Biochemist: The target is a bacterial BrnT family toxin: MDVYFILNGVTFVWNDEKARINPQNYNGVTFQQATEAFFDPFLVVVDASRNGEARDAVIGLDKRWNLLYVVYIEREKDIIRLISARKATRKEREYYES

The starting binder is this antibody Fv: VH: QVQLQESGPGLVAPSQSLSITCTVSGFSLTSNNVNWVRQPPGKGLEWLGMILPLSITGYNSALKSRLSISKDNSKSQVFLKMNSLHTDDTARYYCARFSRNGKDYWGQGTTLTVSS VL: DIVLTQSPASLSASVGETVTITCRASGNINNRLAWYQQKQGKSPQLLVYYASNLDDGVPSRFSGSGSGTQYSLKINSLQPEDFGSYYCQHYGSMLFTFGGGTKLEIK

The predicted pose of the binder on its target:
């Protein structure tokens, strides 16, 4: 089931079950928290494609200054589908800070 | 080399609209922010707004009702539109890429004069 | 919105002196503050980011400090090329703000 969430006029969508599982797999990071990273003025977009499926990820800070790695797909009409979210690794932080 | 270059009309009458284009090279608009800043003659810097890689925009709250920022990723262009111009909008207009780690890049700026 | 108050608005000093410019934020900005120098007729140039990190190529006589709501830019052993205007800048979620500026004149 798709869940729609609006923040700062931007529409996010995600699968309900993936959202429930994500904090269990990734140290409590929620999809609602992950939406905040898209408003980091210094966010970086990186390729996150796998298994032949084209995907991107945002590396950006949430409102509490945690650096997140958020896999997403852009949909028509400025809708952003969240796929997974976690804290950035040391290498990803170094890239973000470079 | 990273470069930003502004182009605009130079002179516009009051109550009309401004349209300024920022053409960028050396970086991708799909991965980087662009900001608009203006400076009236002899005065300080005023941030106008920004556009992020996913086309998310933010605006100076005092000017928000008159501003629109958009981009064309394939042409490497960012557009500033400002409606209902006043003589007080006379300024040098810059586009810039801000970076948290000190690699900011600014255009040379373009002067807009609002006068009858 | 965060408001940045710079002081002083203008400052005169002699070569070799040490000067300090301050920037006060209307709320806690957690070191999301930059300092810019602007020479007459030129685009602004970044000096300091994240409150205290010098940008590449900036002379070590410049230093930034502060936390919370209170920040400073210090210039040790002032040189003739330091003449110009200085701005603090805050960045947050979808927002940048500049301070009102400080004009530094060298006697």

Structural biologist: All the structures and effects on binding here are computational judgements from a model, not measurements.

Biochemist: Numbering each chain sequentially, with H: for heavy, L: for light and no prefix for the target, take leucine in place of H:Thr30 and histidine in place of H:Asn101. The threonine, in CDR-H1, grazes Val45; the asparagine, in CDR-H3, hydrogen-bonds to the backbone of Glu97 and Ser98. Would you expect a looser hold?

Structural biologist: No, the predicted hold is about the same. Leucine also only grazes Val45. Histidine keeps Glu97 but loses Ser98, while H:Arg100 gains a hydrogen bond to the Phe42 backbone, perhaps compensating. The starting design remains our template, the best so far.

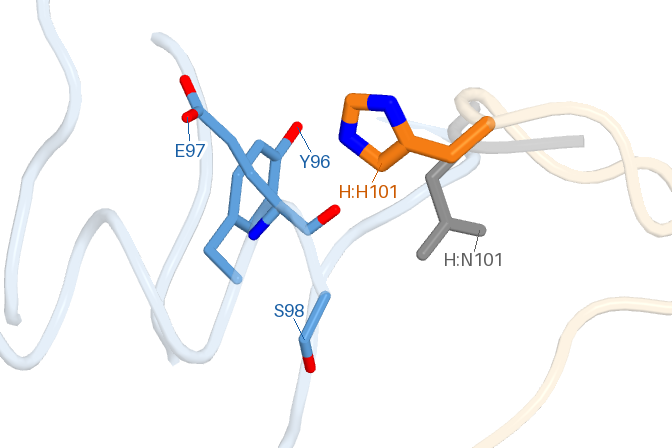
Histidine in place of H:Asn101 near Glu97 and Ser98, with the old side chain gray, the new one orange and target residues blue. These views use one predicted model apiece and draw its polar contacts as dashes; the text follows the consensus of the predictions, so the two can differ.

Biochemist: Next is tryptophan in place of H:Leu52, which rests against Phe39 and Pro41 from CDR-H2. True or false: this mutant binds less tightly than the template.

Structural biologist: True, as predicted. Tryptophan reaches Phe38, Phe39, Asp40 and Leu43 and hydrogen-bonds to the Asp40 backbone, but gives up Pro41, and H:Leu54 loses Glu74. The bulky ring may disturb a fit that suits leucine.

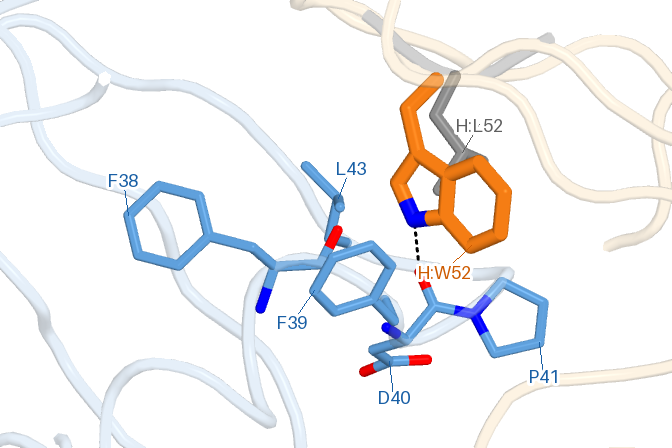
Tryptophan in place of H:Leu52, with the target stretch from Phe38 to Pro41 and Leu43.

Biochemist: Now combine arginine in place of H:Asn33, proline in place of H:Leu52 and tyrosine in place of H:Asn101. H:Asn33 hydrogen-bonds to the Pro41 backbone; the others touch Phe39 and Pro41, and Glu97 and Ser98, respectively. What happens to the bound state?

Structural biologist: It is predicted to be greatly destabilised. No reliable pose emerges, so I cannot describe new contacts or blame one mutation. Altering three contact residues together may remove too much support.

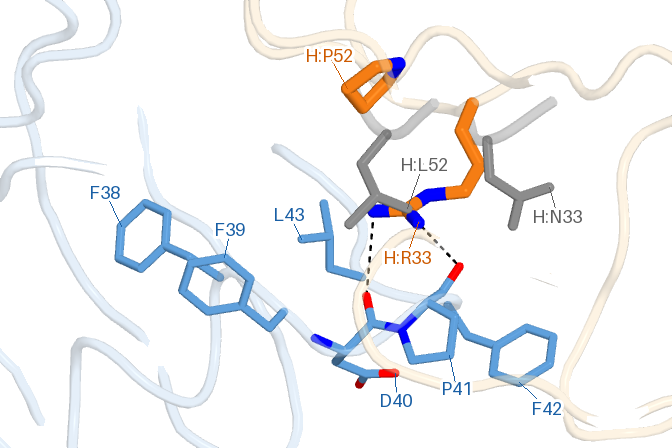
Arginine in place of H:Asn33 and proline in place of H:Leu52, with target residues Phe38 through Leu43.

Biochemist: Consider isoleucine in place of H:Leu52, threonine in place of H:Ile56 and tyrosine in place of L:Phe96. Beside the leucine's Phe39 and Pro41 contacts, H:Ile56 covers Val10, Phe38 and Phe39, and L:Phe96, in CDR-L3, covers Pro41 and Phe42. Is this a better binder?

Structural biologist: No, it is computed to be poorer. The new isoleucine trades Phe39 for Leu43, threonine retains only Phe39, and tyrosine only Pro41. Thinner coverage of the target's hydrophobic patch is a plausible cause, though the mutations cannot be separated.

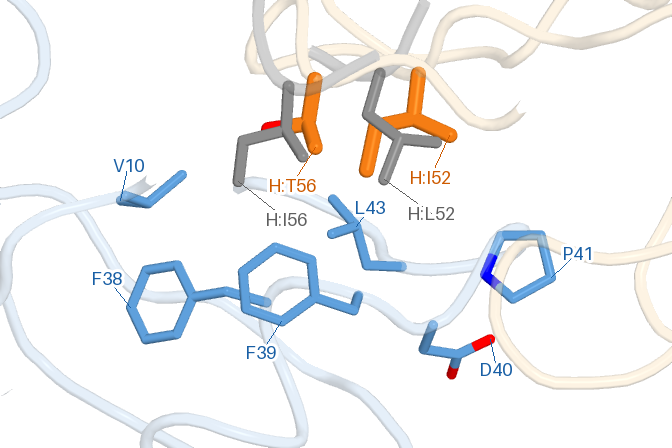
Isoleucine in place of H:Leu52 and threonine in place of H:Ile56, near Val10, Phe38, Phe39, Pro41 and Leu43.

Biochemist: Would you expect glycine in place of H:Ile56, tyrosine in place of H:Asn101 and methionine in place of L:Phe96 to loosen the hold? The originals meet the Val10 patch, the target's C-terminus and the Pro41–Phe42 pair, respectively.

Structural biologist: Yes, the predicted hold is far looser. Glycine scarcely reaches Val10 and Phe39, tyrosine lies against Tyr96 and Glu97 without the asparagine's hydrogen bonds, and methionine misses Phe42. Together these losses seem to outweigh a new salt bridge from H:Arg100 to Asp40.

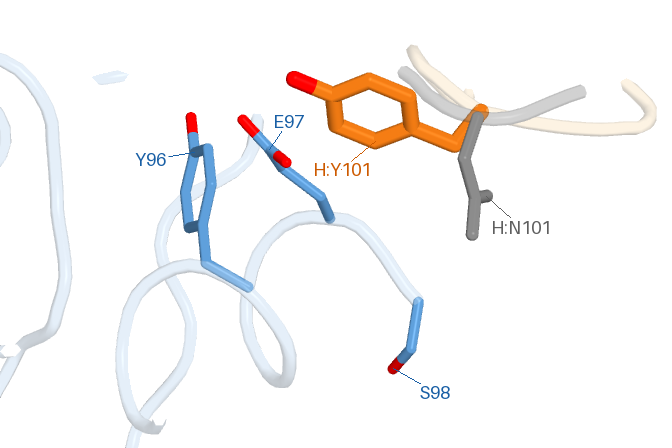
Tyrosine in place of H:Asn101, beside Tyr96, Glu97 and Ser98.

Biochemist: Take lysine in place of H:Arg100 and phenylalanine in place of L:Met94. The arginine contacts Phe42 and Tyr96 and forms a salt bridge with Glu97; the methionine lies against Phe39, sharing a backbone hydrogen bond. True or false: binding weakens.

Structural biologist: False; predicted binding is tighter, and this becomes the template. Lysine keeps both aromatic contacts, exchanging the salt bridge for a hydrogen bond to the Tyr96 backbone. Phenylalanine loses the backbone bond but spreads across Leu7, Asn8, Glu36, Phe39 and Lys63. That broader packing may help, although neither mutation is tested alone.

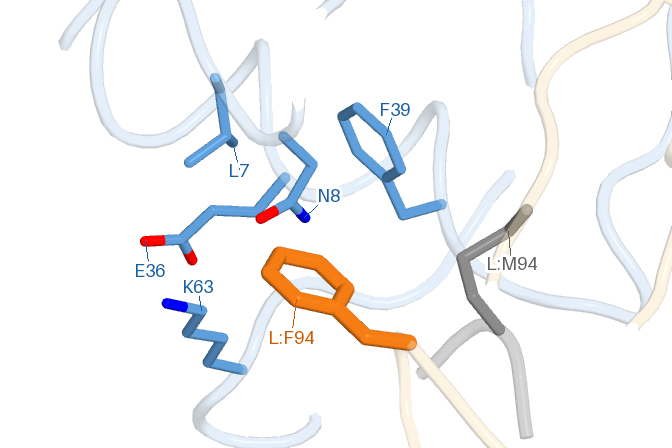
Phenylalanine in place of L:Met94, among Leu7, Asn8, Glu36, Phe39 and Lys63.

Biochemist: How do glutamine in place of H:Ser99 and glutamate in place of L:Asn30 affect the bound state? The serine just brushes Phe42, and the asparagine, in CDR-L1, leans on Trp65.

Structural biologist: It is essentially unaltered in the model, so neither is kept. Each new residue repeats the old contact, and H:Leu54 regains Glu74, lost with the last template change. Both positions appear tolerant.

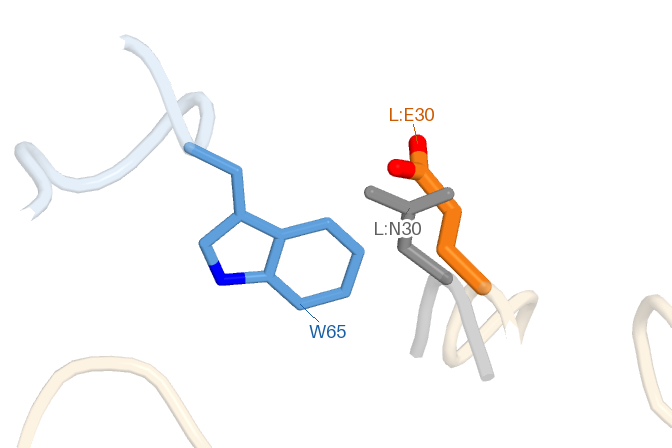
Glutamate in place of L:Asn30, next to Trp65.

Biochemist: H:Leu54 sits against Phe38 and Tyr72. Does tyrosine in place of H:Leu54 make a better binder?

Structural biologist: No, a much poorer one is predicted. Tyrosine keeps Tyr72 and reaches Val45 but loses Phe38. This spot, between a target helix and strand, probably needs a compact hydrophobic side chain that can settle against Phe38.

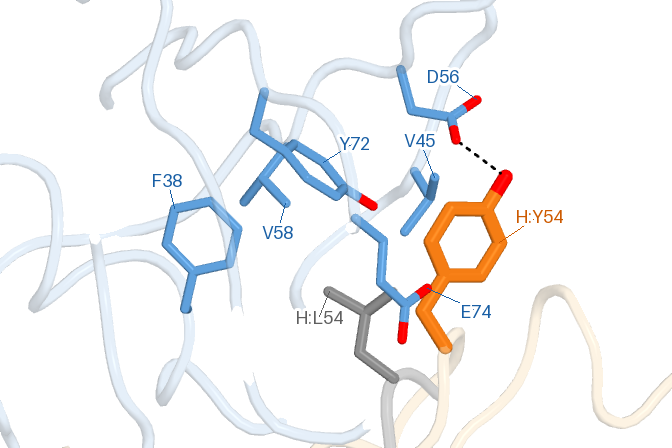
Tyrosine in place of H:Leu54, with Phe38, Val45, Tyr72 and Glu74.

Biochemist: Would you expect valine in place of L:Asn30, the Trp65 neighbour, to loosen the hold?

Structural biologist: No, the modelled hold hardly changes, and the template stays. Valine meets Trp65 as asparagine and glutamate do, suggesting that this contact cares little about polarity.

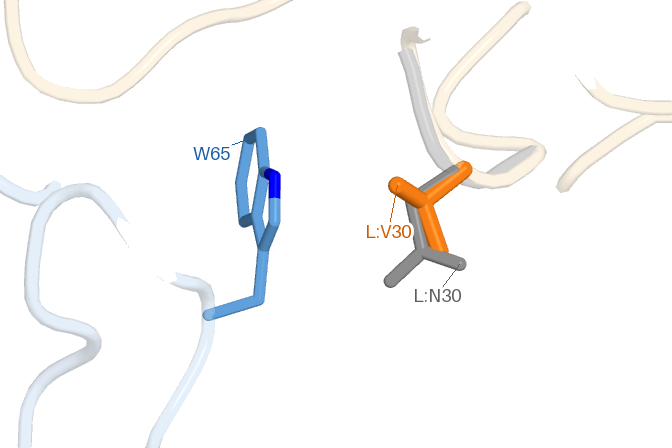
Valine in place of L:Asn30, beside Trp65.

Biochemist: L:Gly92 in CDR-L3 only skims Pro41 and Trp65. True or false: aspartate in place of L:Gly92 weakens binding.

Structural biologist: False; computed binding is roughly equal, so we keep glycine. Aspartate forms a salt bridge with Lys63, but such pairs often repay little more than the cost of shedding their water, which may apply here.

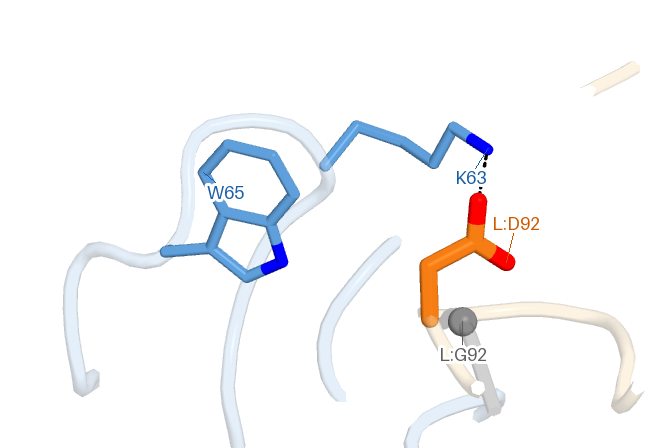
Aspartate in place of L:Gly92, with Lys63 and Trp65.

Biochemist: What do glycine in place of L:Ser93 and lysine in place of L:Phe94 do to the bound state? The serine shares a backbone hydrogen bond with Asp40, and the ring spans Phe39 and its surroundings.

Structural biologist: The prediction is that they destabilise it. Glycine loses that bond and makes only glancing contacts, while lysine retains just Asn8 and Phe39. Replacing a broad ring with a flexible, charged chain could be costly, but glycine may contribute too.

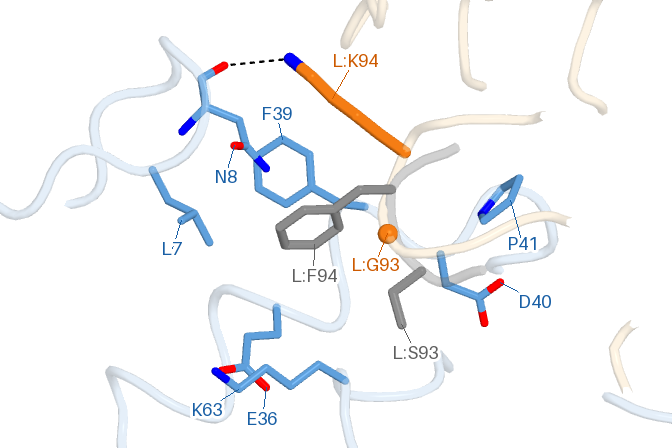
Glycine in place of L:Ser93 and lysine in place of L:Phe94, near Asn8, Phe39, Asp40 and Pro41.

Biochemist: Is the mutant with histidine in place of L:Phe96, which covers Pro41 and Phe42, a better binder?

Structural biologist: No, it is predicted to be poorer. Histidine keeps Pro41 but loses Phe42, as tyrosine and methionine do. Since this mutation stands alone, it suggests that a nonpolar ring reaching both residues matters.

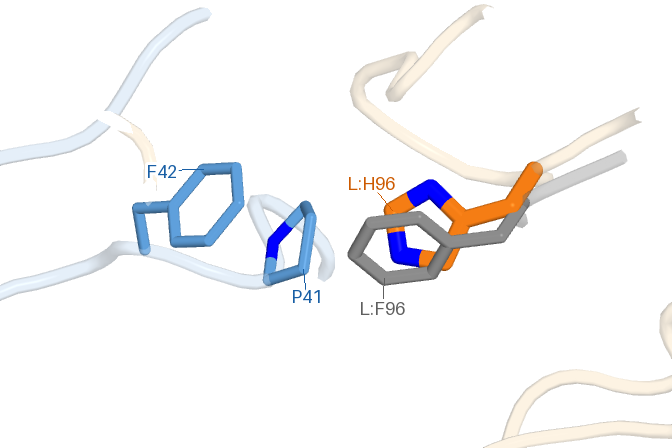
Histidine in place of L:Phe96, facing Pro41 and Phe42.

Biochemist: Now try arginine in place of H:Leu54, the partner of Phe38 and Tyr72, with histidine in place of L:Phe94, from the patch around Phe39. Would you expect a looser hold?

Structural biologist: Yes, it loosens in the model. Arginine gains a salt bridge with Asp56 and a hydrogen bond to Tyr72 but, like tyrosine, abandons Phe38. Histidine touches only Phe39 and Lys63. The polar gains apparently cannot replace the hydrophobic packing, though either mutation could be responsible.

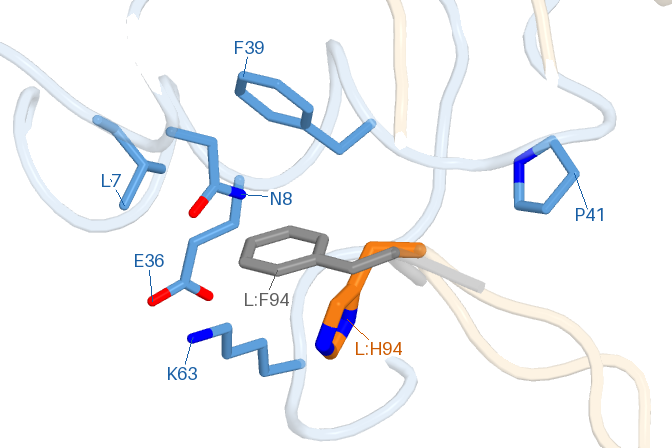
Histidine in place of L:Phe94, with Leu7, Asn8, Glu36, Phe39 and Lys63.

Biochemist: True or false: asparagine in place of H:Ser99, at the fringe of Phe42, weakens binding.

Structural biologist: False; predicted binding is about equal, and the template stands. Asparagine is just as marginal to Phe42, so this side chain probably contributes little.

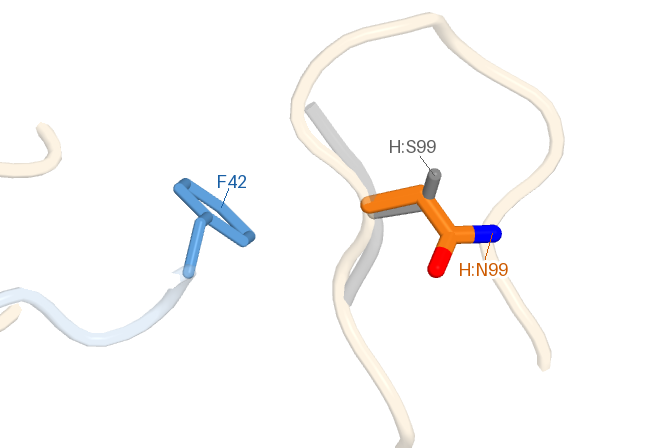
Asparagine in place of H:Ser99, near Phe42.

Biochemist: Combine glutamine in place of H:Ser99, glutamate in place of L:Asn30 and aspartate in place of L:Ser93. The originals brush Phe42, lean on Trp65 and bond to the Asp40 backbone, respectively. How does the bound state respond?

Structural biologist: It is predicted to be stabilised, and all three enter the template. The first two make no difference as a pair, which points to the aspartate, at least in their company. It loses the Asp40 bond and only grazes Lys63, while the other two barely reach their neighbours. L:Tyr91 shifts from Phe42 to Pro41 and hydrogen-bonds to the Phe39 backbone. That shift or attraction to Lys63 might help, but the contacts do not settle it.

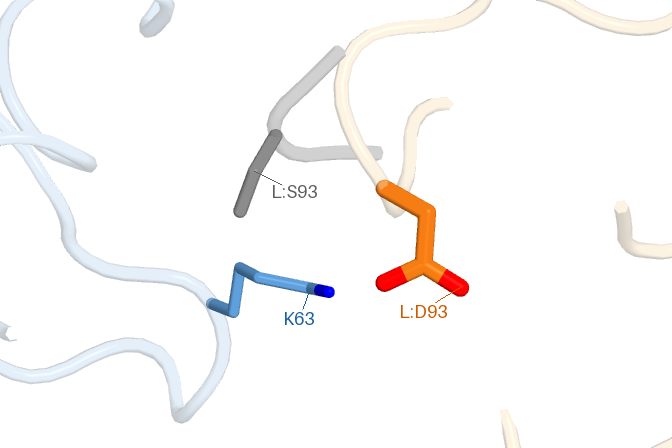
Aspartate in place of L:Ser93 near Lys63, with the old binder laid onto the new pose.

Biochemist: Does leucine in place of H:Ile56, which covers Val10, Phe38 and Phe39, give a better binder?

Structural biologist: No, they are computed to be on par, so isoleucine stays. Leucine preserves those contacts and adds Ile80. Either branched hydrophobe seems to fill the space adequately.

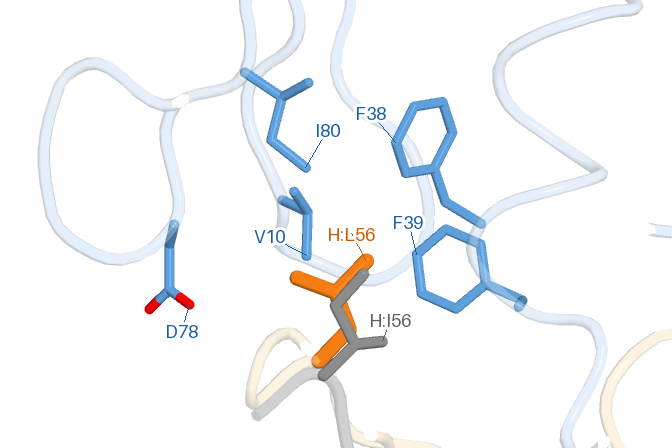
Leucine in place of H:Ile56, among Val10, Phe38, Phe39 and Ile80.

Biochemist: Would you expect serine in place of L:Gly92, now just skimming Trp65, to loosen the hold?

Structural biologist: No, the predicted hold tightens, and serine is kept. It too only skims Trp65, but its neighbours rearrange. L:Tyr91 returns to Phe42, giving up Pro41 and its Phe39 bond, H:Met50 meets Pro41, and L:Phe94 trades Leu7 for Asp40. The benefit may come indirectly through loop shape; serine's own contacts do not explain it.

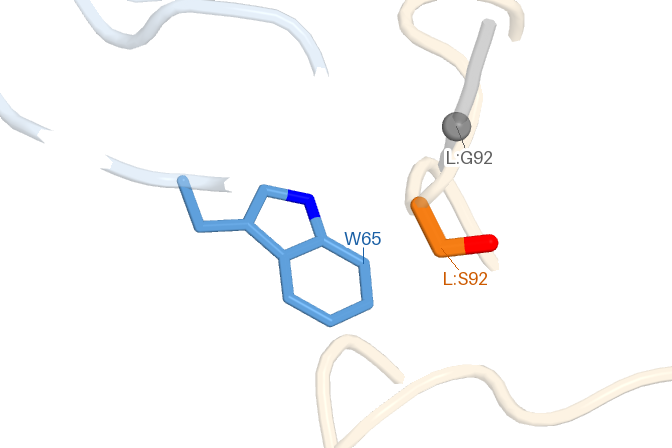
Serine in place of L:Gly92, beside Trp65.

Biochemist: Which design comes out best overall?

Structural biologist: That mutant, with a confidently modelled interface and far better predicted binding than the start. It carries H:Gln99, H:Lys100, L:Glu30, L:Ser92, L:Asp93 and L:Phe94: VH: QVQLQESGPGLVAPSQSLSITCTVSGFSLTSNNVNWVRQPPGKGLEWLGMILPLSITGYNSALKSRLSISKDNSKSQVFLKMNSLHTDDTARYYCARFQKNGKDYWGQGTTLTVSS VL: DIVLTQSPASLSASVGETVTITCRASGNIENRLAWYQQKQGKSPQLLVYYASNLDDGVPSRFSGSGSGTQYSLKINSLQPEDFGSYYCQHYSDFLFTFGGGTKLEIK

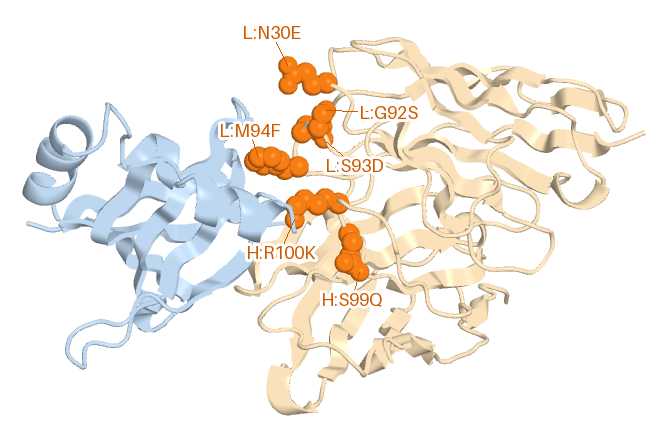
The final complex, with the target pale blue, the binder pale orange and side chains that differ from the start as orange spheres.

Biochemist: So what does this target want from a binder?

Structural biologist: The predictions favor hydrophobic coverage of Phe38, Phe39, Pro41 and Phe42, where a helix runs into a loop. That means leucine at H:52 and H:54, isoleucine or leucine at H:56, and phenylalanine at L:96. They also favor phenylalanine at L:94, finally lying against Phe39 to Pro41 and Leu61 to Lys63, together with lysine at H:100 against Phe42, Tyr96 and Glu97. H:Asn33 and H:Asn101 supply hydrogen bonds to the target backbone.

At the rim, serine at L:92 and aspartate at L:93 are favored in this background, while H:99 and L:30 tolerate the alternatives tried. The predictions argue against large rings at H:52 or H:54, and against shrinking the central hydrophobic residues or making them polar. Extra contacts, even salt bridges, do not appear to make up for disturbing that core.